# Editing a minibinder against baseplate assembly protein W

The target is baseplate assembly protein W, or possibly one domain of it. Its site combines a largely hydrophobic helical surface with a neighbouring strand.

Target sequence: MSGRGNTTTEPTNGVNMLGMDRNTGKPLSGVDHICQSIVDILTTPLGTRVMLPEYGSKLFDLVDNPTDPSLAMRIMMESAGAIARWEPRVRIDRINVLAVDIGKITILIIATDIETQQRLEFNNMELIF

Starting minibinder, 93 residues: MSIKEKAKEFKKKLPPEKKKYAEMILETIIEYPDYFEDEQVDKILERIAKAKNKKDFIEVLAEILGNIVGVAIQEKSPLALKLIKFYKEELKK

Folding the sequences together gives this model.
């Protein structure tokens, strides 16, 4: 049984396994599926999906300006908005930008699963662009 | 000393030149003390004390708003909305 990425990380609960791990092809847990969805939303530039051009976020455009003193705030606000639009299973409670590097944002996200009210913690989510 | 008390005491000692930015940070912590961690607040207060310019405060403002973004969205908090508006206006200068 191969469970890469599912054995040592974020708290999980008995959520419905609706997603698939792209690396292994096995069903993801609810929390892991939500995590993958959030990463996908945040790292997908707008207009990338032909059938759904509004999907994604503007974060790709923000990482081009690393000297902008407002960068953390802009990343936080864009992330909150994009997740609210495209990931309806969660409510965002907290977003902190931990680091911005060339082609990478490291972000802390605390959310609540709306159905179960479980607290979800993504303490070091790496967004690669 | 509680998070709320730390912020209140620091606010009393706030020099006039830092008041424009730091007061909103401290008021947010005072209003929502449960949304911050004790060690986090200690570091925030130290950053305010060392702050020399607008850029130093912008990062703290971003951290503060990030901690309460859920309250701002869900409860339409007047303080959080005021903070967002203040931040946006200062960035345009």
């Amino acid at each position: 049984m191969s469970g890469r990425g599912n054995t040592t990380t974020e708290p999980t609960n008995g959520v419905n396994m609706l997603g698939m791990d792209r690396n292994t092809g096995k069903p993801l847990s609810g929390v892991d599926h939500i995590c993958q969805s959030i990463v996908d939303i945040l790292t997908t530039p707008l207009g990338t999906r032909v059938m759904l051009p509004e999907y994604g976020s503007k974060l790709f455009d923000l990482v081009d300006n690393p000297t902008d003193p407002s960068l953390a705030m802009r990343i936080m606000m864009e992330s909150a908005g994009a997740i609210a639009r495209w990931e309806p299973r969660v409510r965002i409670d907290r977003i902190n930008v931990l680091a911005v590097d060339i082609g990478k944002i490291t972000i802390l996200i605390i959310a609540t699963d709306i159905e179960t009210q479980q607290r979800l913690e993504f303490n070091n989510m790496e967004l690669i662009f | 000393m509680s998070i709320k008390e730390k912020a209140k005491e620091f606010k009393k000692k706030l020099p006039p030149e830092k008041k424009k930015y730091a007061e909103m940070i401290l008021e947010t912590i005072i209003e929502y003390p449960d949304y911050f961690e004790d060690e986090q607040v200690d570091k925030i207060l130290e950053r305010i004390a060392k702050a020399k310019n607008k850029k130093d405060f912008i990062e703290v403002l971003a951290e503060i708003l990030g901690n309460i973004v859920g309250v701002a969205i869900q409860e339409k908090s007047p303080l959080a909305l005021k903070l967002i508006k203040f931040y946006k206006e200062e960035l345009k200068k």

The target's helical surface includes Met73, Met76, Met77 and Ala80, while the strand carries Arg91, Ile92, Asp93, Arg94, Ile95 and Asn96. The starting binder meets the site mainly through helix 4, with further contacts from helix 5 and a loop. All structures and outcomes here are computed, with binding judged from predicted interfaces and never measured. Each design is made from, and compared with, the best one so far, which I call the template.

1. Binder helix 4 takes histidine in place of Glu63, proline in place of Leu65 and aspartate in place of Gly70. The predicted effect is strongly negative. No reliable binding arrangement emerges, whereas the template has Glu63 in a backbone hydrogen bond with target Asn96, Leu65 against target Met73 and Met76, and Gly70 bonded backbone to backbone with target Asp93. Proline may distort the helix and aspartate may repel Asp93, but this design cannot separate the causes.

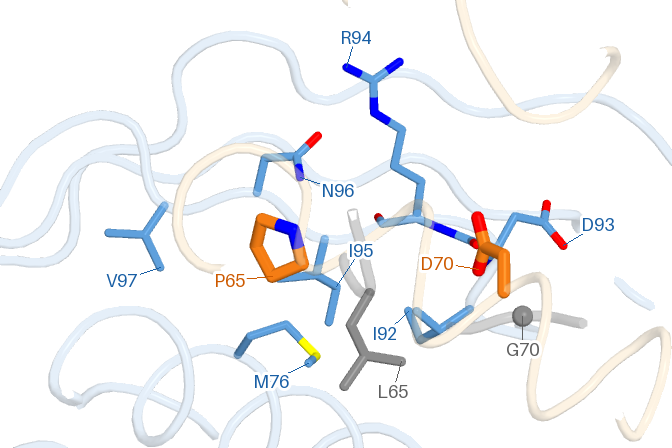
Proline in place of Leu65 and aspartate in place of Gly70, laid onto the template's pose near target Met76 and Ile92 to Val97, with old side chains gray, new ones orange and target residues blue. Each close-up shows one of several predicted models, with close polar atoms joined by dashes; the text counts only contacts that most of the models share.

2. With lysine in place of Ala62 and valine in place of both Ile68 and Ile73, all in helix 4, the design scores above the template. Lys62 only grazes the target where alanine rested on its Ala72 and Met73, and Val68 makes no lasting contact. Val73, however, settles against target Met77 and Ala80, where isoleucine only brushed Ala80. The binder shifts: its Val69 reaches target Met77, its Tyr35 meets target Asp93, and its Glu37 trades a salt bridge with target Arg94 for one with Arg119. Binder Lys55 and Asn67 lose their contacts with target Pro69 and Asn96, respectively. A closer hydrophobic fit may outweigh those losses, though no single edit can take the credit. All three carry forward.

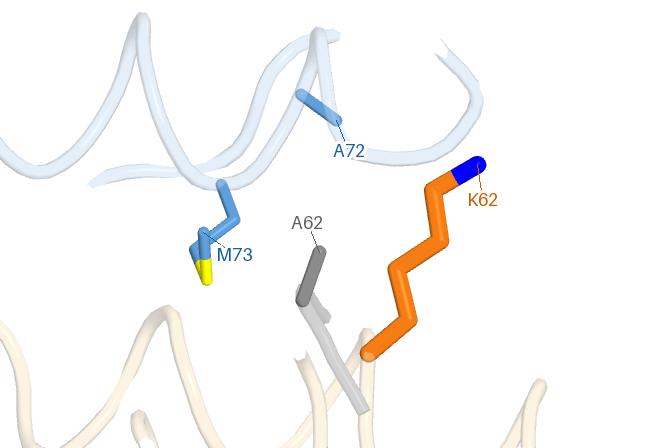
Lysine in place of Ala62, beside target Ala72 and Met73.

3. Leucine in place of the new Val73 is expected to hurt badly. It still lies against target Met77 and Ala80, but binder Val69 loses target Ile95, while binder Gln74 picks up target Arg91. These modest changes do not readily explain so large a drop. My inference is that this spot suits compact valine better than a longer side chain.

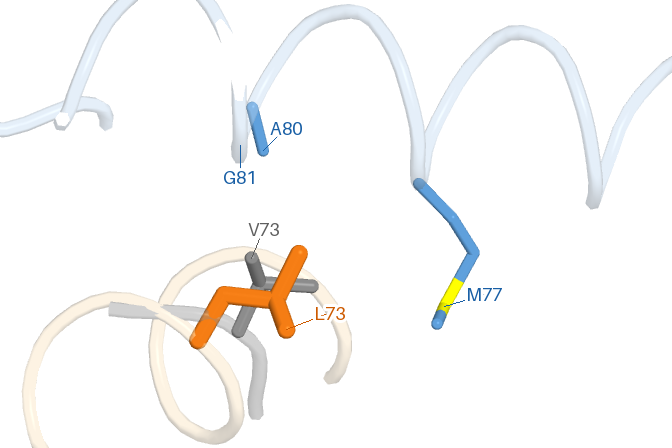
Leucine in place of Val73, with target Met77, Ala80 and Gly81.

4. Proline in place of Leu65, now on its own, is predicted to be very damaging. The calculation cannot place the binder with confidence. Leucine covers target Met73 and Met76 from within helix 4, whereas proline has less reach and lacks the backbone NH that a helical hydrogen bond needs. Either defect could matter, and this edit alone would be enough to account for design 1.

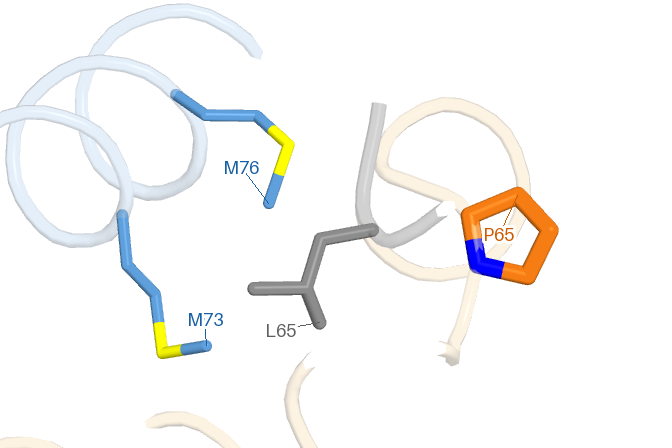
Proline in place of Leu65, next to target Met73 and Met76.

5. This design puts lysine in place of Asn67, lysine in place of Val73 and leucine in place of Gln74, and it scores far below the template. No dependable complex is predicted. In the template, Asn67 skims target Asp93 and Arg94, Val73 sits on target Met77 and Ala80, and Gln74 touches target Ala84 and Ile92 while hydrogen bonding to the Ile92 backbone. Putting a charge on the hydrophobic patch and removing that hydrogen bond are both plausible costs.

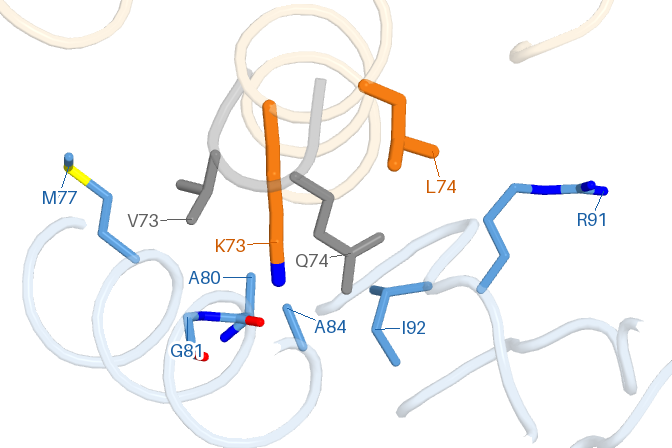
Lysine in place of Val73 and leucine in place of Gln74, laid onto the template's pose near target Met77, Ala80, Ala84 and Ile92.

6. Phenylalanine in place of Val69, leucine in place of Gly70 and tyrosine in place of Val73 are together heavily disfavored by the calculation. The binder has no well-defined position on the target. The template's two valines cover target Met76, Met77, Ala80 and Ile95 between them, and Gly70 lies just within reach of target Ala80 and Ile92. Enlarging all three probably holds helix 4 too far from the surface, however hydrophobic the replacements are.

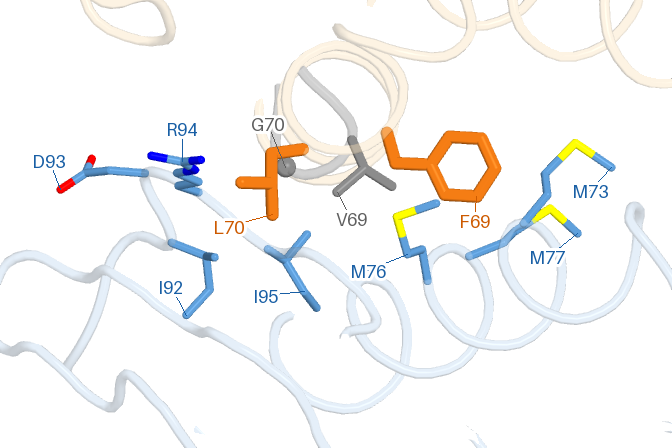
Phenylalanine in place of Val69 and leucine in place of Gly70, among target Met73, Met76, Met77 and Ile92 to Ile95.

7. Methionine in place of Leu61 is predicted to be tolerated, with essentially no change. Neither side chain at this helix 4 position keeps contact with the target, so exchanging similar hydrophobic residues presumably matters little to the interface. The template keeps leucine.

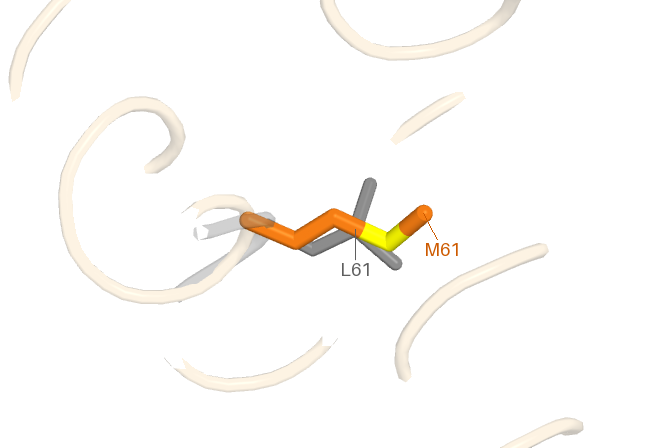
Methionine in place of Leu61, with no target residue near enough to draw.

8. Helix 4 receives tryptophan in place of both Gly66 and Val69, and helix 5 glutamine in place of Lys88. The predicted effect is sharply negative, and no credible docking remains. In the template, Gly66 makes a backbone-to-backbone hydrogen bond with target Ile95, a close approach that probably leaves no room for tryptophan. The second large ring may similarly overfill the space Val69 occupies beside target Met76 and Met77. Binder Lys88 touches target Met73 and lies near the like charge of Arg74, but the effect of replacing it cannot be separated out.

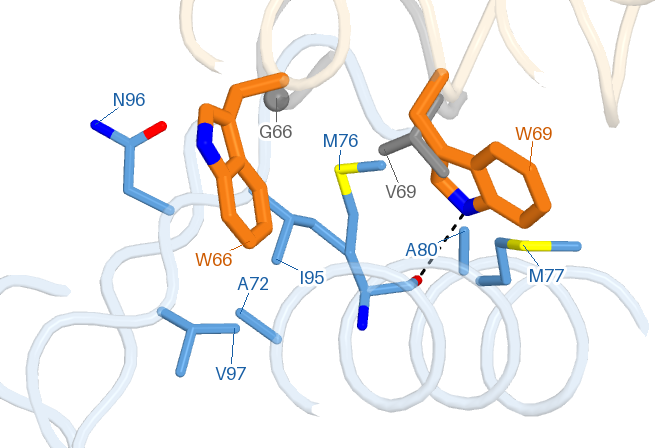
Tryptophan in place of Gly66 and Val69, near target Met76, Met77, Ala80 and Ile95.

9. Tyrosine in place of Glu37, in a binder loop, is expected to hurt. Glutamate forms a salt bridge with target Arg119, while tyrosine makes only glancing contact with target Arg94. Losing the charge pair with little in return may be the cost, although the ring itself could also be a poor fit.

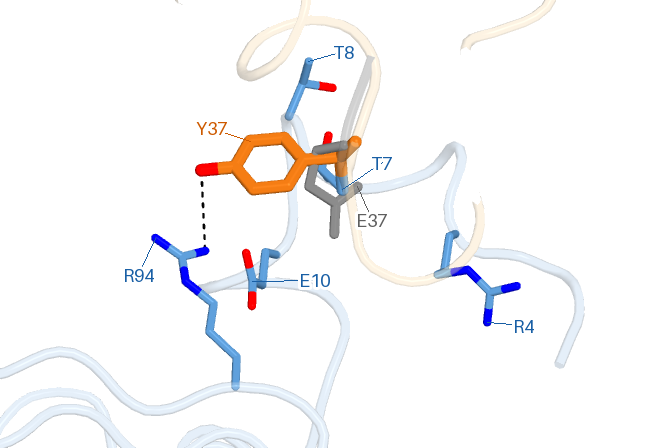
Tyrosine in place of Glu37, with the old binder laid onto the new pose near target Arg4, Thr7, Thr8, Glu10 and Arg94.

10. Combining arginine in place of Glu37, leucine in place of Gln40 and phenylalanine in place of Leu65 gives a design that scores about level with the template. Arg37 now sits near the like charge of target Arg119, Leu40 in helix 3 gives up a faint contact with target Arg94, and Phe65 still covers target Met73 and Met76. The binder shifts, bringing its Ala80 and Leu81 onto target Met77 and its Ile84 onto target Arg74, while its Tyr35, Val73 and Gln74 lose target Asp93, Met77 and Ala84, respectively. Gains may be cancelling losses, and the salt bridge appears dispensable in this combination. None of these edits is kept.

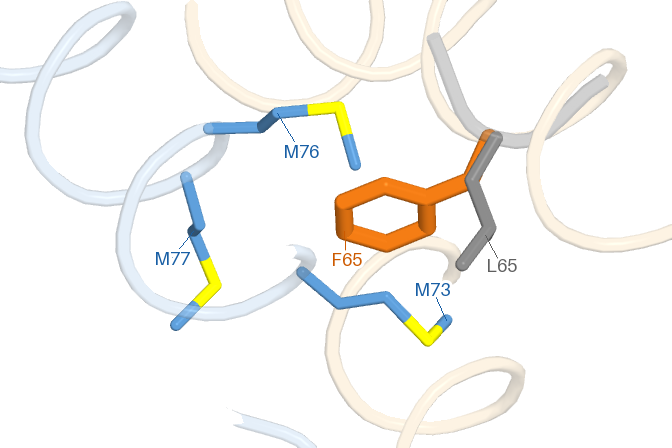
Phenylalanine in place of Leu65, with target Met73, Met76 and Met77.

11. In helix 5, arginine in place of Ile84, leucine in place of Lys88 and valine in place of Leu91 are predicted to be highly damaging as a set. Arg84 still meets target Met73 and Met77, and Leu88 still meets Met73. Val91 keeps target Pro69 but loses Ser70, and binder Gln74 leaves target Ala84. With so much retained, the contacts explain little, though a charged arginine may be a poor partner for the methionines.

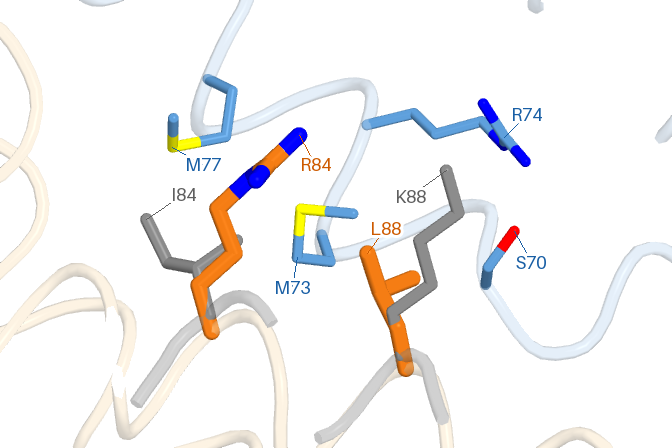
Arginine in place of Ile84 and leucine in place of Lys88, beside target Ser70, Met73, Arg74 and Met77.

12. Here the edits are histidine in place of Tyr35, aspartate in place of Gly66 and methionine in place of Gln74. The calculation strongly disfavors them and finds no trustworthy pose. All three original residues engage the target's strand: Tyr35 at Asp93, Gly66 at Ile95 and Gln74 at Ile92. Aspartate may crowd the close backbone approach, and methionine cannot reproduce glutamine's side-chain hydrogen bonding, but their shares of the loss are unknown.

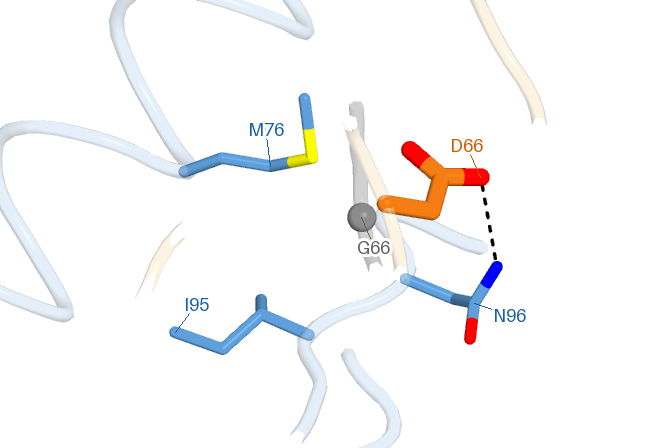
Aspartate in place of Gly66, near target Met76, Ile95 and Asn96.

13. For asparagine in place of Gln74, the predicted effect is neutral. The shorter amide keeps the hydrogen bond to the backbone of target Ile92 and leans on Arg91 instead of Ala84 and Ile92. Binder Tyr35 also reaches target Arg91, and binder Glu37 gains a salt bridge with target Arg94. This suggests that either amide can serve here. Glutamine stays in the template.

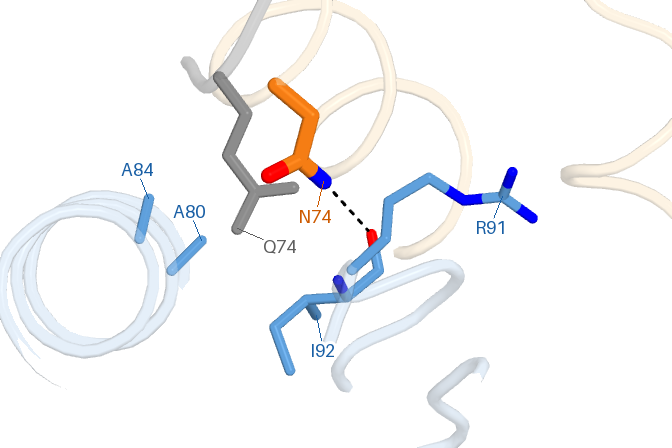
Asparagine in place of Gln74, with target Ala80, Ala84, Arg91 and Ile92.

14. Serine in place of Thr28, in helix 2, is expected to help. Neither residue has a persistent contact with the target. Elsewhere, binder Tyr35 gains target Arg91, while binder Val69 and Gln74 lose target Ile95 and Ala84, respectively. The contacts offer no clear explanation, and any benefit is presumably indirect. Ser28 joins the template.

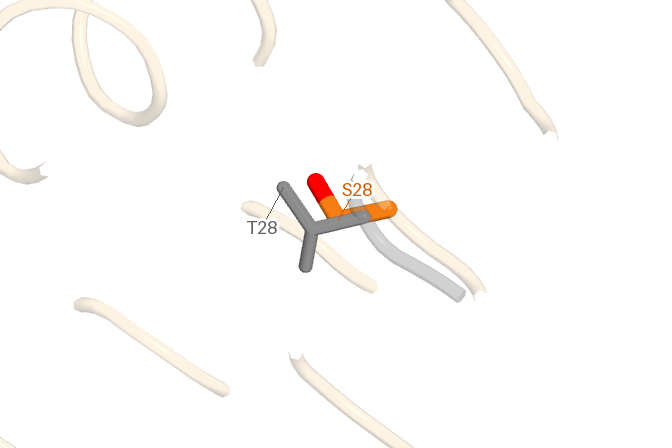
Serine in place of Thr28, with the old binder laid onto the new pose and no target residue close enough to show.

15. With glycine in place of Ala22, methionine in place of Leu79 and phenylalanine in place of Tyr87, the design scores far below the template. Binder positions 22 (helix 2) and 79 (helix 5) stay off the interface, and Phe87 rests on target Met73 as tyrosine did. Binder Tyr35 loses target Arg91 and binder Ile84 loses target Met73, while Val69 and Gln74 regain the contacts lost in design 14. The missing hydroxyl or altered packing within the binder could be responsible, but the contacts do not settle it.

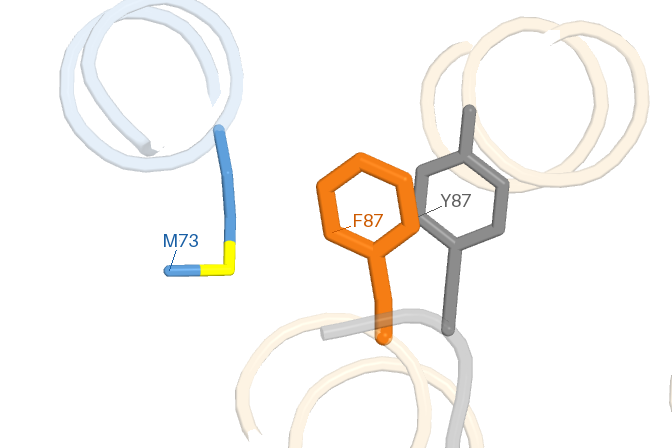
Phenylalanine in place of Tyr87, beside target Met73.

16. Methionine in place of Tyr35 is disfavored by the calculation. The loop tyrosine spans target Arg91 and Asp93, whereas methionine reaches only Asp93. Binder Asn67 also comes away from target Arg94, although binder Val69 and Gln74 recover target Ile95 and Ala84. A broad, rigid ring probably covers this stretch of strand better than a flexible chain, and tyrosine is retained.

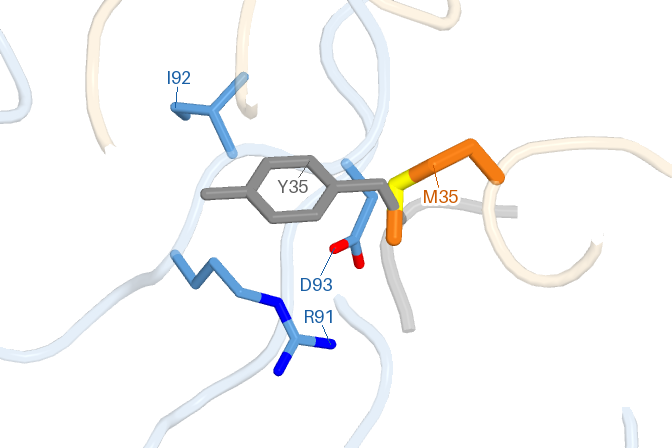
Methionine in place of Tyr35, with target Arg91, Ile92 and Asp93.

17. This design has glycine in place of Ala22, lysine in place of Arg47 and alanine in place of Gly70, a combination predicted to be advantageous. Binder positions 22 and 47, in helices 2 and 3, have no stable target contact before or after. Ala70 nestles against target Ile92 and Asp93, where glycine only brushed Ile92. A methyl group filling a small gap is the most direct explanation, though the edit is never tested alone. Gly22 also appears in design 15, so it is evidently not enough by itself to force a poor result. All three edits are kept.

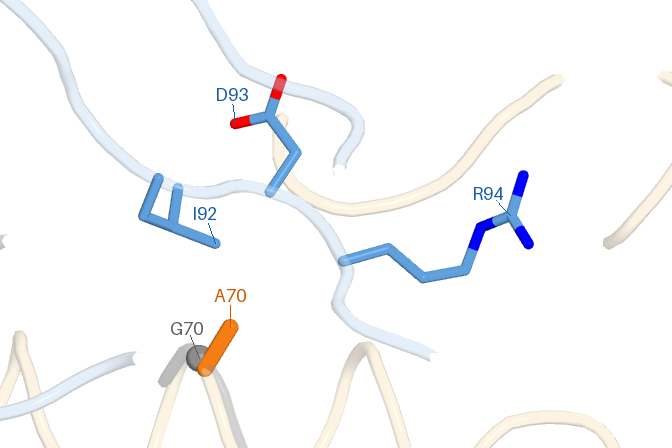
Alanine in place of Gly70, beside target Ile92, Asp93 and Arg94.

Design 17 is the best overall, scoring far above the starting binder with a confidently predicted interface. It carries Gly22, Ser28, Lys47, Lys62, Val68, Ala70 and Val73.

Final sequence: MSIKEKAKEFKKKLPPEKKKYGEMILESIIEYPDYFEDEQVDKILEKIAKAKNKKDFIEVLKEILGNVVAVAVQEKSPLALKLIKFYKEELKK

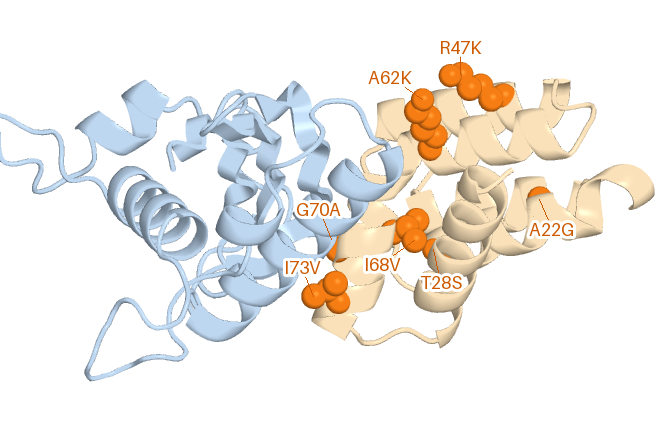
The whole final complex, with the target pale blue, the binder pale orange and side chains that differ from the start as orange spheres.

The predictions favor a binder whose helix 4 lies close against both parts of the site. Facing the target's methionines and Ala80, that means hydrophobic Leu65 and compact valines at 69 and 73, with phenylalanine at 65 tolerated in one combination. Facing the strand, it means glycine at 66 for the backbone hydrogen bond to target Ile95, a small residue such as alanine at 70, and an amide at 74 to bond with the backbone of target Ile92.

Around that core, the favored binder keeps an aromatic Tyr35 over target Arg91 to Asp93, and Glu37 paired with target Arg119. Its helix 5 covers target Ser70, Met73 and Met77 with Ile84, Tyr87, Lys88 and Leu91. The calculations argue directly against proline at binder position 65, leucine at 73, methionine at 35 and tyrosine at 37. From combined edits only, they also caution against bulky or charged residues at 66, 70 and 73, large rings at 69, and arginine at 84.